# Substitutions in a nanobody designed against an actinomycete dehydratase

Target, a dehydratase from Actinomycetes (possibly a single domain): MTSVETPTQKTIKIKELRALIDVELGPSKVQTISQERINLFAEATGDWQWIHTDPEKAKDSPFGSTIAHGFLVLSLIAGINQDLLQITDAKNRLNYGLDRVRFPASLPVDSLVHGYTTLRSVQSVPKGIQLKFEVRVQAVGQTKPVCIAEFISLIPGERLDTED

Starting nanobody, numbered sequentially along the chain: QVKLQESGGGLVQPGGSLRLSCASSVPISSFVVMGWYRQAPGKQRELVAGILKSGRTNYADSVKGRFTISRDDAKNTVFLQMNSLTTEDTAVYYCNATVIRNEYAYDYWGQGTQVTVSS

Folding the sequences together gives this model.
Amino acid sequence: MTSVETPTQKTIKIKELRALIDVELGPSKVQTISQERINLFAEATGDWQWIHTDPEKAKDSPFGSTIAHGFLVLSLIAGINQDLLQITDAKNRLNYGLDRVRFPASLPVDSLVHGYTTLRSVQSVPKGIQLKFEVRVQAVGQTKPVCIAEFISLIPGERLDTED
Amino acid sequence: QVKLQESGGGLVQPGGSLRLSCASSVPISSFVVMGWYRQAPGKQRELVAGILKSGRTNYADSVKGRFTISRDDAKNTVFLQMNSLTTEDTAVYYCNATVIRNEYAYDYWGQGTQVTVSS
Repeated sequence: MTSVETPTQKTIKIKELRALIDVELGPSKVQTISQERINLFAEATGDWQWIHTDPEKAKDSPFGSTIAHGFLVLSLIAGINQDLLQITDAKNRLNYGLDRVRFPASLPVDSLVHGYTTLRSVQSVPKGIQLKFEVRVQAVGQTKPVCIAEFISLIPGERLDTED
Repeated sequence: QVKLQESGGGLVQPGGSLRLSCASSVPISSFVVMGWYRQAPGKQRELVAGILKSGRTNYADSVKGRFTISRDDAKNTVFLQMNSLTTEDTAVYYCNATVIRNEYAYDYWGQGTQVTVSS
């Protein structure tokens, strides 16, 4: 019997965050990383290295095509998290930082990508509620993720309930 | 309704070969990617090989050079040729197909076929 797996997303309130610890969400909406998008990122950042922006020269590379910038792929993680987890009583969520980032595989042009996020910790800090996520960005049909990031988000001006 | 049917599993001695087939009830051109996953007892399911609509292939490091994925659009079938098998390849092998609907990836899974490598 053929089965189908569907995406897992959550819409919750702050008090429900602790129950999501270690529950993987995903996959997020699929995005196509076209040459046009790569070239726009090159223009925005000034990184015009040939492996990203010169399809003719990249044909002769080990990848057989241009590849996306690693930092372009990393930049997707905030949108991935916003797609997968909505916190209805948080007014703001800030991109507070990153701990560890790795790029286990390259992303060929025109790849379809989506992501998965796992909340690893939730704690009250002086500025609000700090959330730590493990986010992986995955190209459809590839064996290795193209980015793994430990992502830190902050909900400013809020506190966790001590019992709930 | 998408239906995926695996065949070709069985018992084989180390060093031997098997060919798995996955027949689809719908044109395989409708999928953005098809592939094979495997799951051994007590282990997580892992992607073994994938093939995109374009024909581009991708392999797990543990099977590169030994396994070959291919597709035949006219037969609505994807194949996995497995050579130089070892006991480490013992697992249930699942056919997987991915479609994009409303901007999300949906994965269809076959029922699985057992591959056992044992002397």

All structures and binding outcomes here were computed predictions, with no affinity measurements behind them.

## Step 1: A105L

Binder A105, in CDR3, only grazed target P7, P27, V30 and H114. The A105L variant's predicted affinity fell sharply from that of the parent, the best design so far. No reliable complex was obtained, suggesting too little room for leucine.

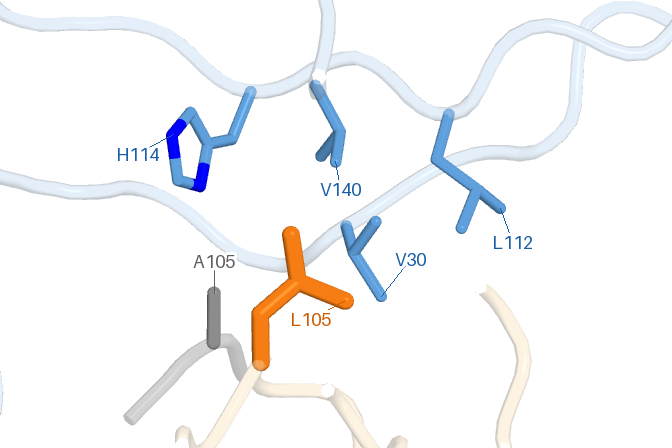
A105L (old side chain gray, new orange) with target V30, L112, H114 and V140 (blue). Throughout, dashed lines are the polar contacts of just the one model drawn; some don't hold up in repeat predictions, and the text doesn't count them.

## Step 2: N58D

Binder N58, in CDR2, hydrogen-bonded to the target G141 backbone and lay against Q142. For the N58D variant, predicted affinity improved, and it became the parent. D58 contacted target Q142 and hydrogen-bonded to both the side chain and backbone of T143, while binder Y59 gained a backbone hydrogen bond to T143. A carboxylate, being a strong acceptor, probably suited this loop's hydroxyl and backbone donors.

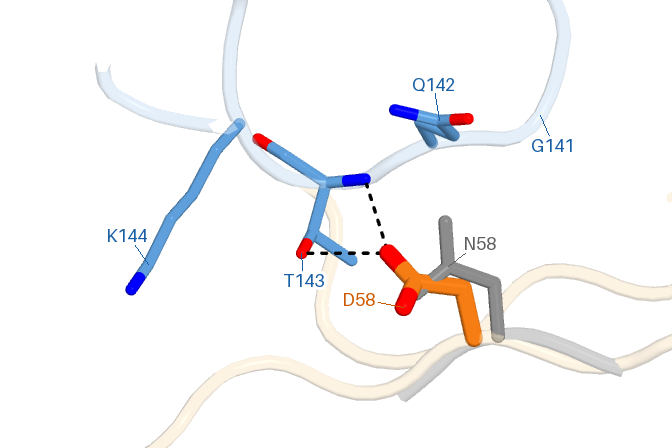
N58D with target G141, Q142, T143 and K144.

## Step 3: D58T

D58T replaced the binder aspartate that engaged target Q142 and T143. Relative to the parent, modelled binding deteriorated. T58 merely brushed target G141; binder Y59 lost its bond to T143, and binder D61 its salt bridge with target K144. Threonine apparently could not sustain this polar network.

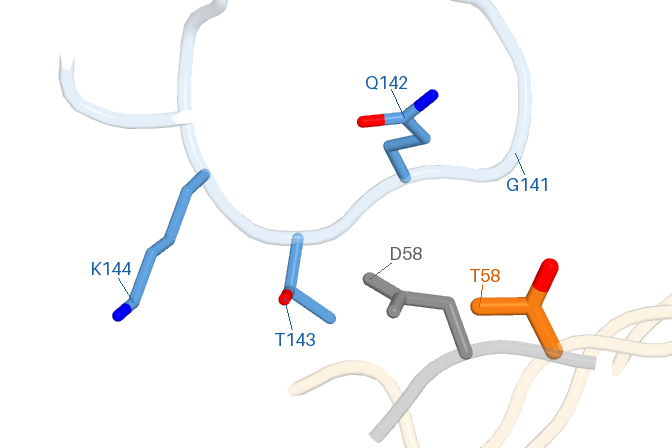
D58T with target G141, Q142, T143 and K144.

## Step 4: R56V and A105L

Binder R56, in CDR2, rested on target P108, while binder A105 lightly touched target P7, P27, V30 and H114. The double variant's predicted affinity decreased greatly. No dependable pose emerged. A105L had done the same alone, so the effect of R56V remained unknown.

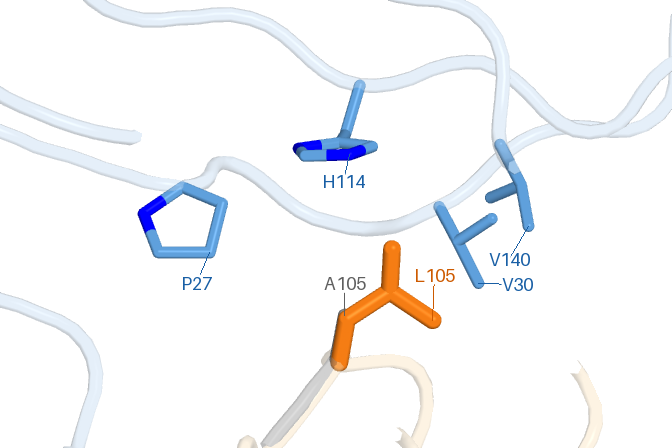
A105L with target P27, V30, H114 and V140.

## Step 5: Y106N

Binder Y106, in CDR3, lay against target T6 and P7. For the Y106N variant, computed affinity held about steady, and the parent was kept. N106 only skimmed target V4, E5 and P7, with small gains and losses elsewhere. The aromatic ring appeared dispensable.

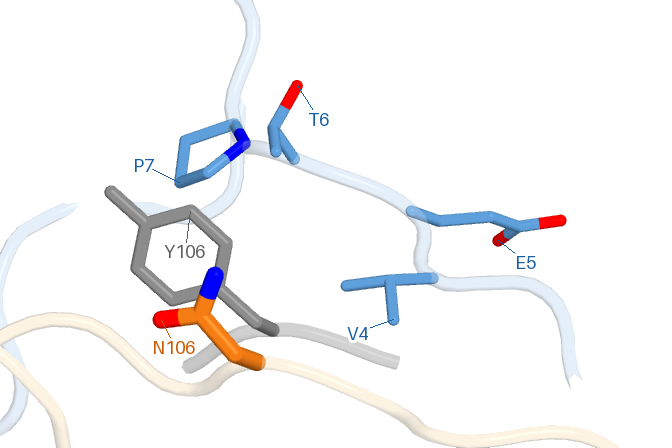
Y106N with target V4, E5, T6 and P7.

## Step 6: I100W

Binder I100, in CDR3, made a hydrophobic contact with target V30. Relative to the parent, predicted binding of I100W deteriorated severely. The variant could not be placed reliably on the target, possibly because the indole was too bulky for the site.

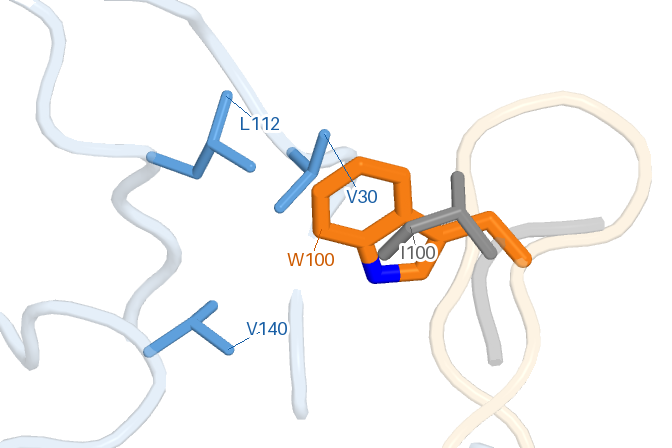
I100W with target V30, L112 and V140.

## Step 7: D58N and I100L

Binder D58 was hydrogen-bonded to target T143, and binder I100 sat against target V30. The double variant's predicted affinity was roughly maintained, and the parent stayed. L100 kept the V30 contact. N58 bonded to target Q142 instead, and the links from binder L47, Y59 and D61 to target T143 and K144 disappeared. The contacts did not explain why these losses cost so little.

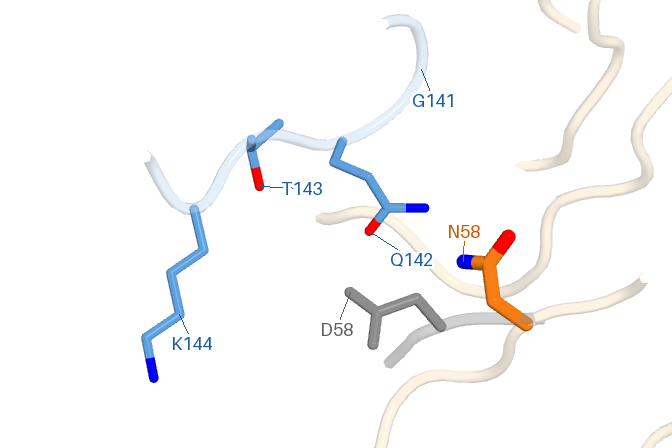
D58N with target G141, Q142, T143 and K144.

## Step 8: Y104E

Binder Y104, in CDR3, nestled among target P7, Q9, S28, K29 and D83, hydrogen-bonding to Q9 and D83. For the Y104E variant, predicted affinity declined steeply. No credible pose was found. Glutamate removed the ring and may also have been repelled by target D83.

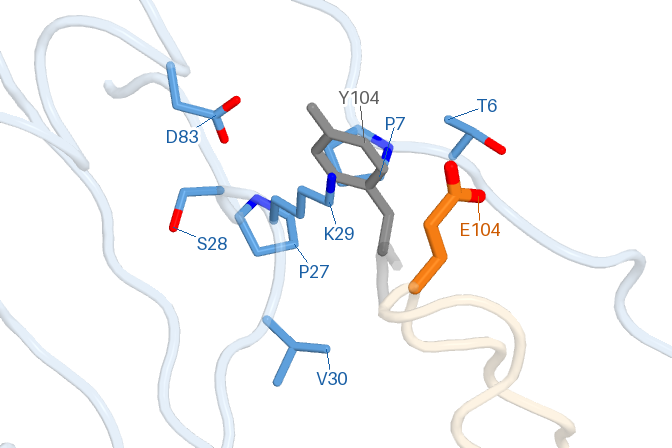
Y104E with target T6, P7, P27, S28, K29, V30 and D83.

## Step 9: Y104Q

Y104Q put a neutral amide in place of the binder tyrosine that bonded to target Q9 and D83. Modelled binding weakened relative to the parent. Q104 contacted only target K29. The smaller penalty than with glutamate was consistent with charge repulsion in that variant, but polarity alone did not appear to replace the ring.

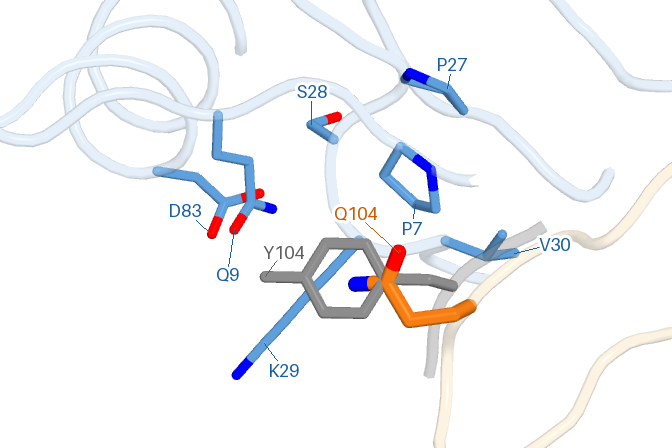
Y104Q with target P7, Q9, P27, S28, K29, V30 and D83.

## Step 10: Y106V and D107N

In CDR3, binder Y106 covered target T6 and P7, while binder D107 formed a backbone hydrogen bond with target E5, bringing two negative charges close. The double variant's predicted affinity increased, making it the parent. V106 scarcely touched target V4 and E5, and N107 kept the backbone bond without the like charge. Relief of repulsion was a plausible cause, although neither substitution was tested alone.

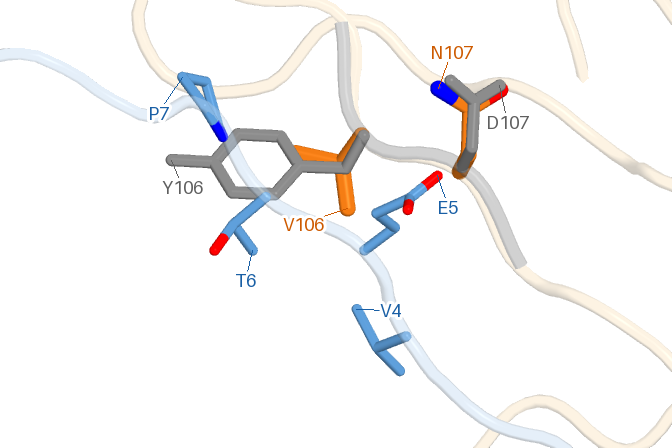
D107N and Y106V with target V4, E5, T6 and P7.

## Step 11: Y59H and Y104N

Binder Y59, in CDR2, made a backbone hydrogen bond to target T143, and binder Y104 bonded to target Q9 and D83. For this variant, computed affinity declined. H59 only grazed T143, and N104 made faint contacts with target V4, E5 and P7. Losing Y104 probably contributed, as in earlier steps, but the two effects were not separated.

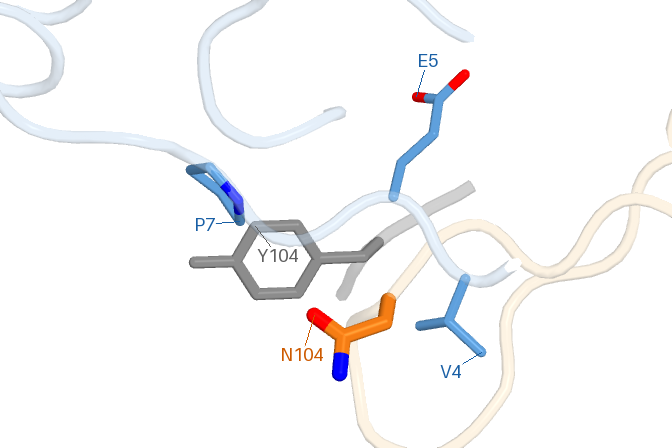
Y104N with target V4, E5 and P7, the old binder overlaid on the new pose.

## Step 12: Y104A

Y104A removed the binder ring that lay among target P7, Q9, S28, K29 and D83. Against the parent, predicted binding deteriorated. A104 retained only P7, and backbone bonds from binder L4, N107 and W109 to target T2, E5 and S3, respectively, were lost. The tyrosine may therefore also have helped hold the binder against the target's N-terminal strand.

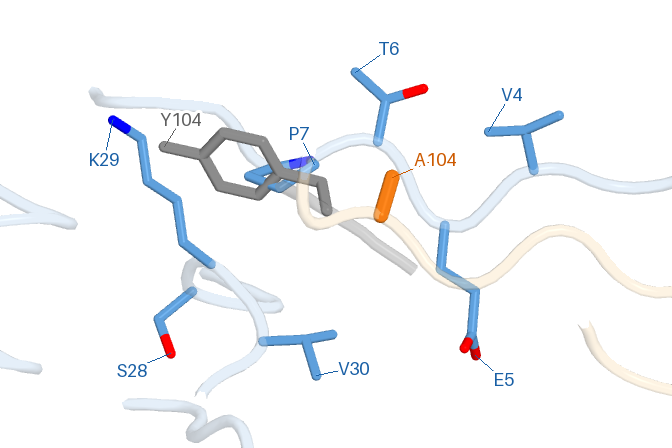
Y104A with target V4, E5, T6, P7, S28, K29 and V30.

## Step 13: V33A

Binder V33, in CDR1, pressed against target V140. The V33A variant's predicted affinity increased, and it became the parent. A33 made only light contact with target V140 and G141, while binder T98 now met V140. The smaller side chain may have let this target loop settle against CDR3.

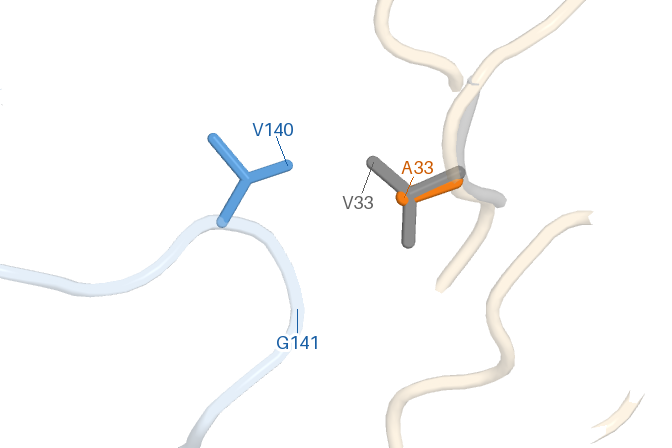
V33A with target V140 and G141.

## Step 14: D58N and A105L

Binder D58 bonded to target T143, and binder A105 sat loosely beside target P7, P27, V30 and H114. For the double variant, predicted affinity dropped sharply. L105 contacted target V30, H114 and V140, but N58 lost the T143 bonds, as did binder Y59, and binder T98 left V140. Leucine may have gained its contacts by displacing the binder, although D58N could also have contributed.

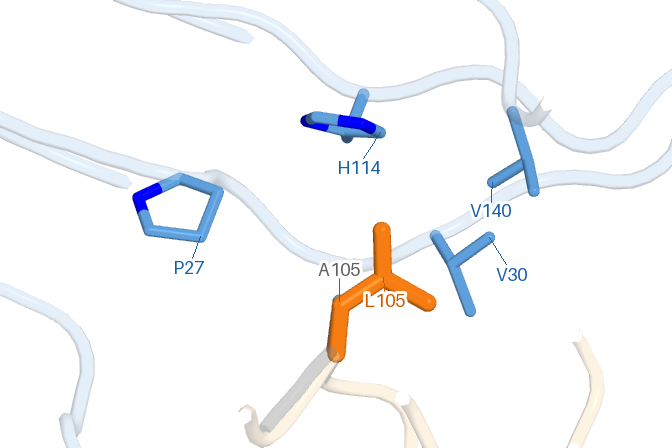
A105L with target P27, V30, H114 and V140.

## Step 15: I100V

I100V shortened the binder side chain resting on target V30. Relative to the parent, which was retained, modelled binding was essentially unchanged. V100 preserved that contact, and binder R45 gained a salt bridge with target E5. A modest aliphatic side chain seemed sufficient here.

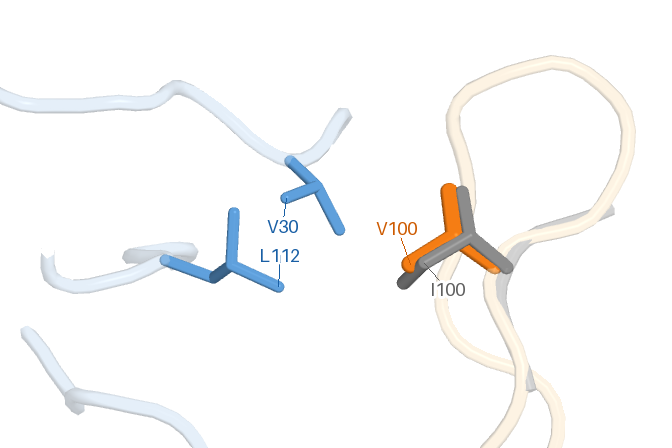
I100V with target V30 and L112.

## Step 16: E103G and N107K

In CDR3, binder E103 and N107 formed backbone hydrogen bonds with target V30 and E5, respectively. The double variant's predicted affinity was about the same, so the parent stood. G103 and K107 kept both bonds, suggesting that these positions worked mainly through their backbones. Lysine formed no salt bridge with target E5.

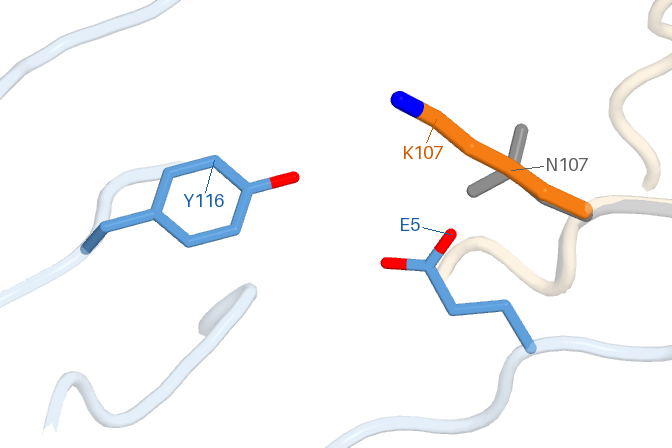
N107K with target E5 and Y116.

## Step 17: D58N and N107D

Binder D58 contacted target Q142 and bonded to T143, while binder N107 paired with the target E5 backbone. For the double variant, predicted affinity declined substantially. N58 retained only the Q142 contact, and D107 kept its backbone bond but again placed a negative charge near E5. Lost hydrogen bonds and renewed repulsion may both have contributed.

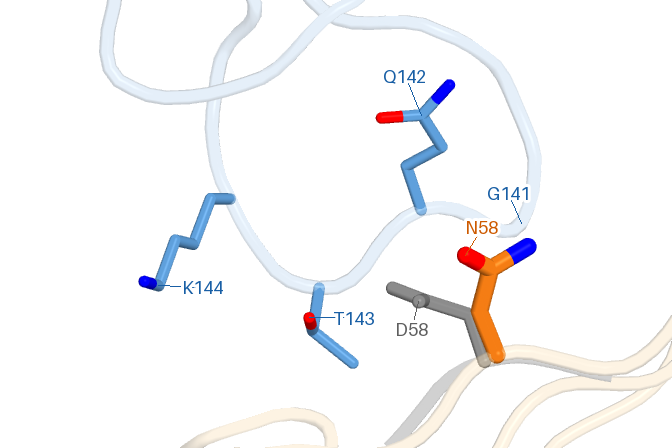
D58N with target G141, Q142, T143 and K144.

## Final design and interface preferences

The best design, from step 13, carried V33A, N58D, Y106V and D107N. It had a confidently modelled interface and was predicted to bind far better than the starting nanobody.

Final sequence: QVKLQESGGGLVQPGGSLRLSCASSVPISSFVAMGWYRQAPGKQRELVAGILKSGRTDYADSVKGRFTISRDDAKNTVFLQMNSLTTEDTAVYYCNATVIRNEYAVNYWGQGTQVTVSS

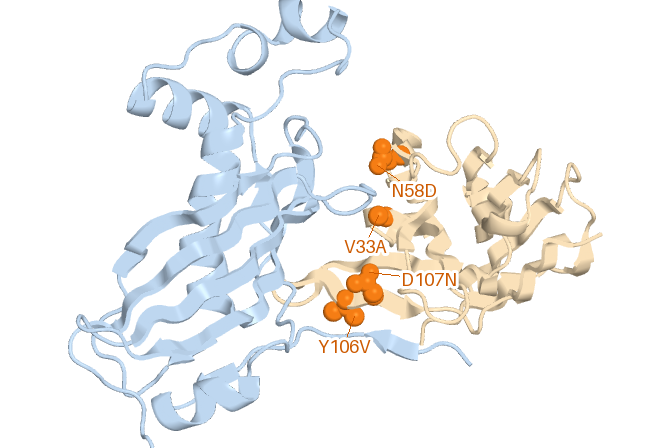
The final complex, with the target pale blue, the binder pale orange and side chains that differ from the start as orange spheres.

The predictions favored tyrosine at binder position 104, with its ring among target P7, S28 and K29 and hydrogen bonds to Q9 and D83. Every variant lacking it fared worse. They also favored aspartate at binder 58, bonding to target T143 and flanked by the binder Y59 backbone bond and the D61 salt bridge to target K144. Threonine there was unfavorable, and asparagine was tolerated in only one combination.

Backbone bonds from binder positions 4, 107 and 109 secured the target's N-terminal segment, and another joined binder 103 to target V30. Asparagine or lysine at binder 107 appeared preferable to an acid near target E5, though this was seen only in paired substitutions. Binder 106 needed no aromatic ring.

Near target V30 and V140, the predictions favored compact side chains: alanine at binder 33 and 105, and isoleucine, valine or possibly leucine at 100. They argued most strongly against leucine at 105, tryptophan at 100 and glutamate at 104.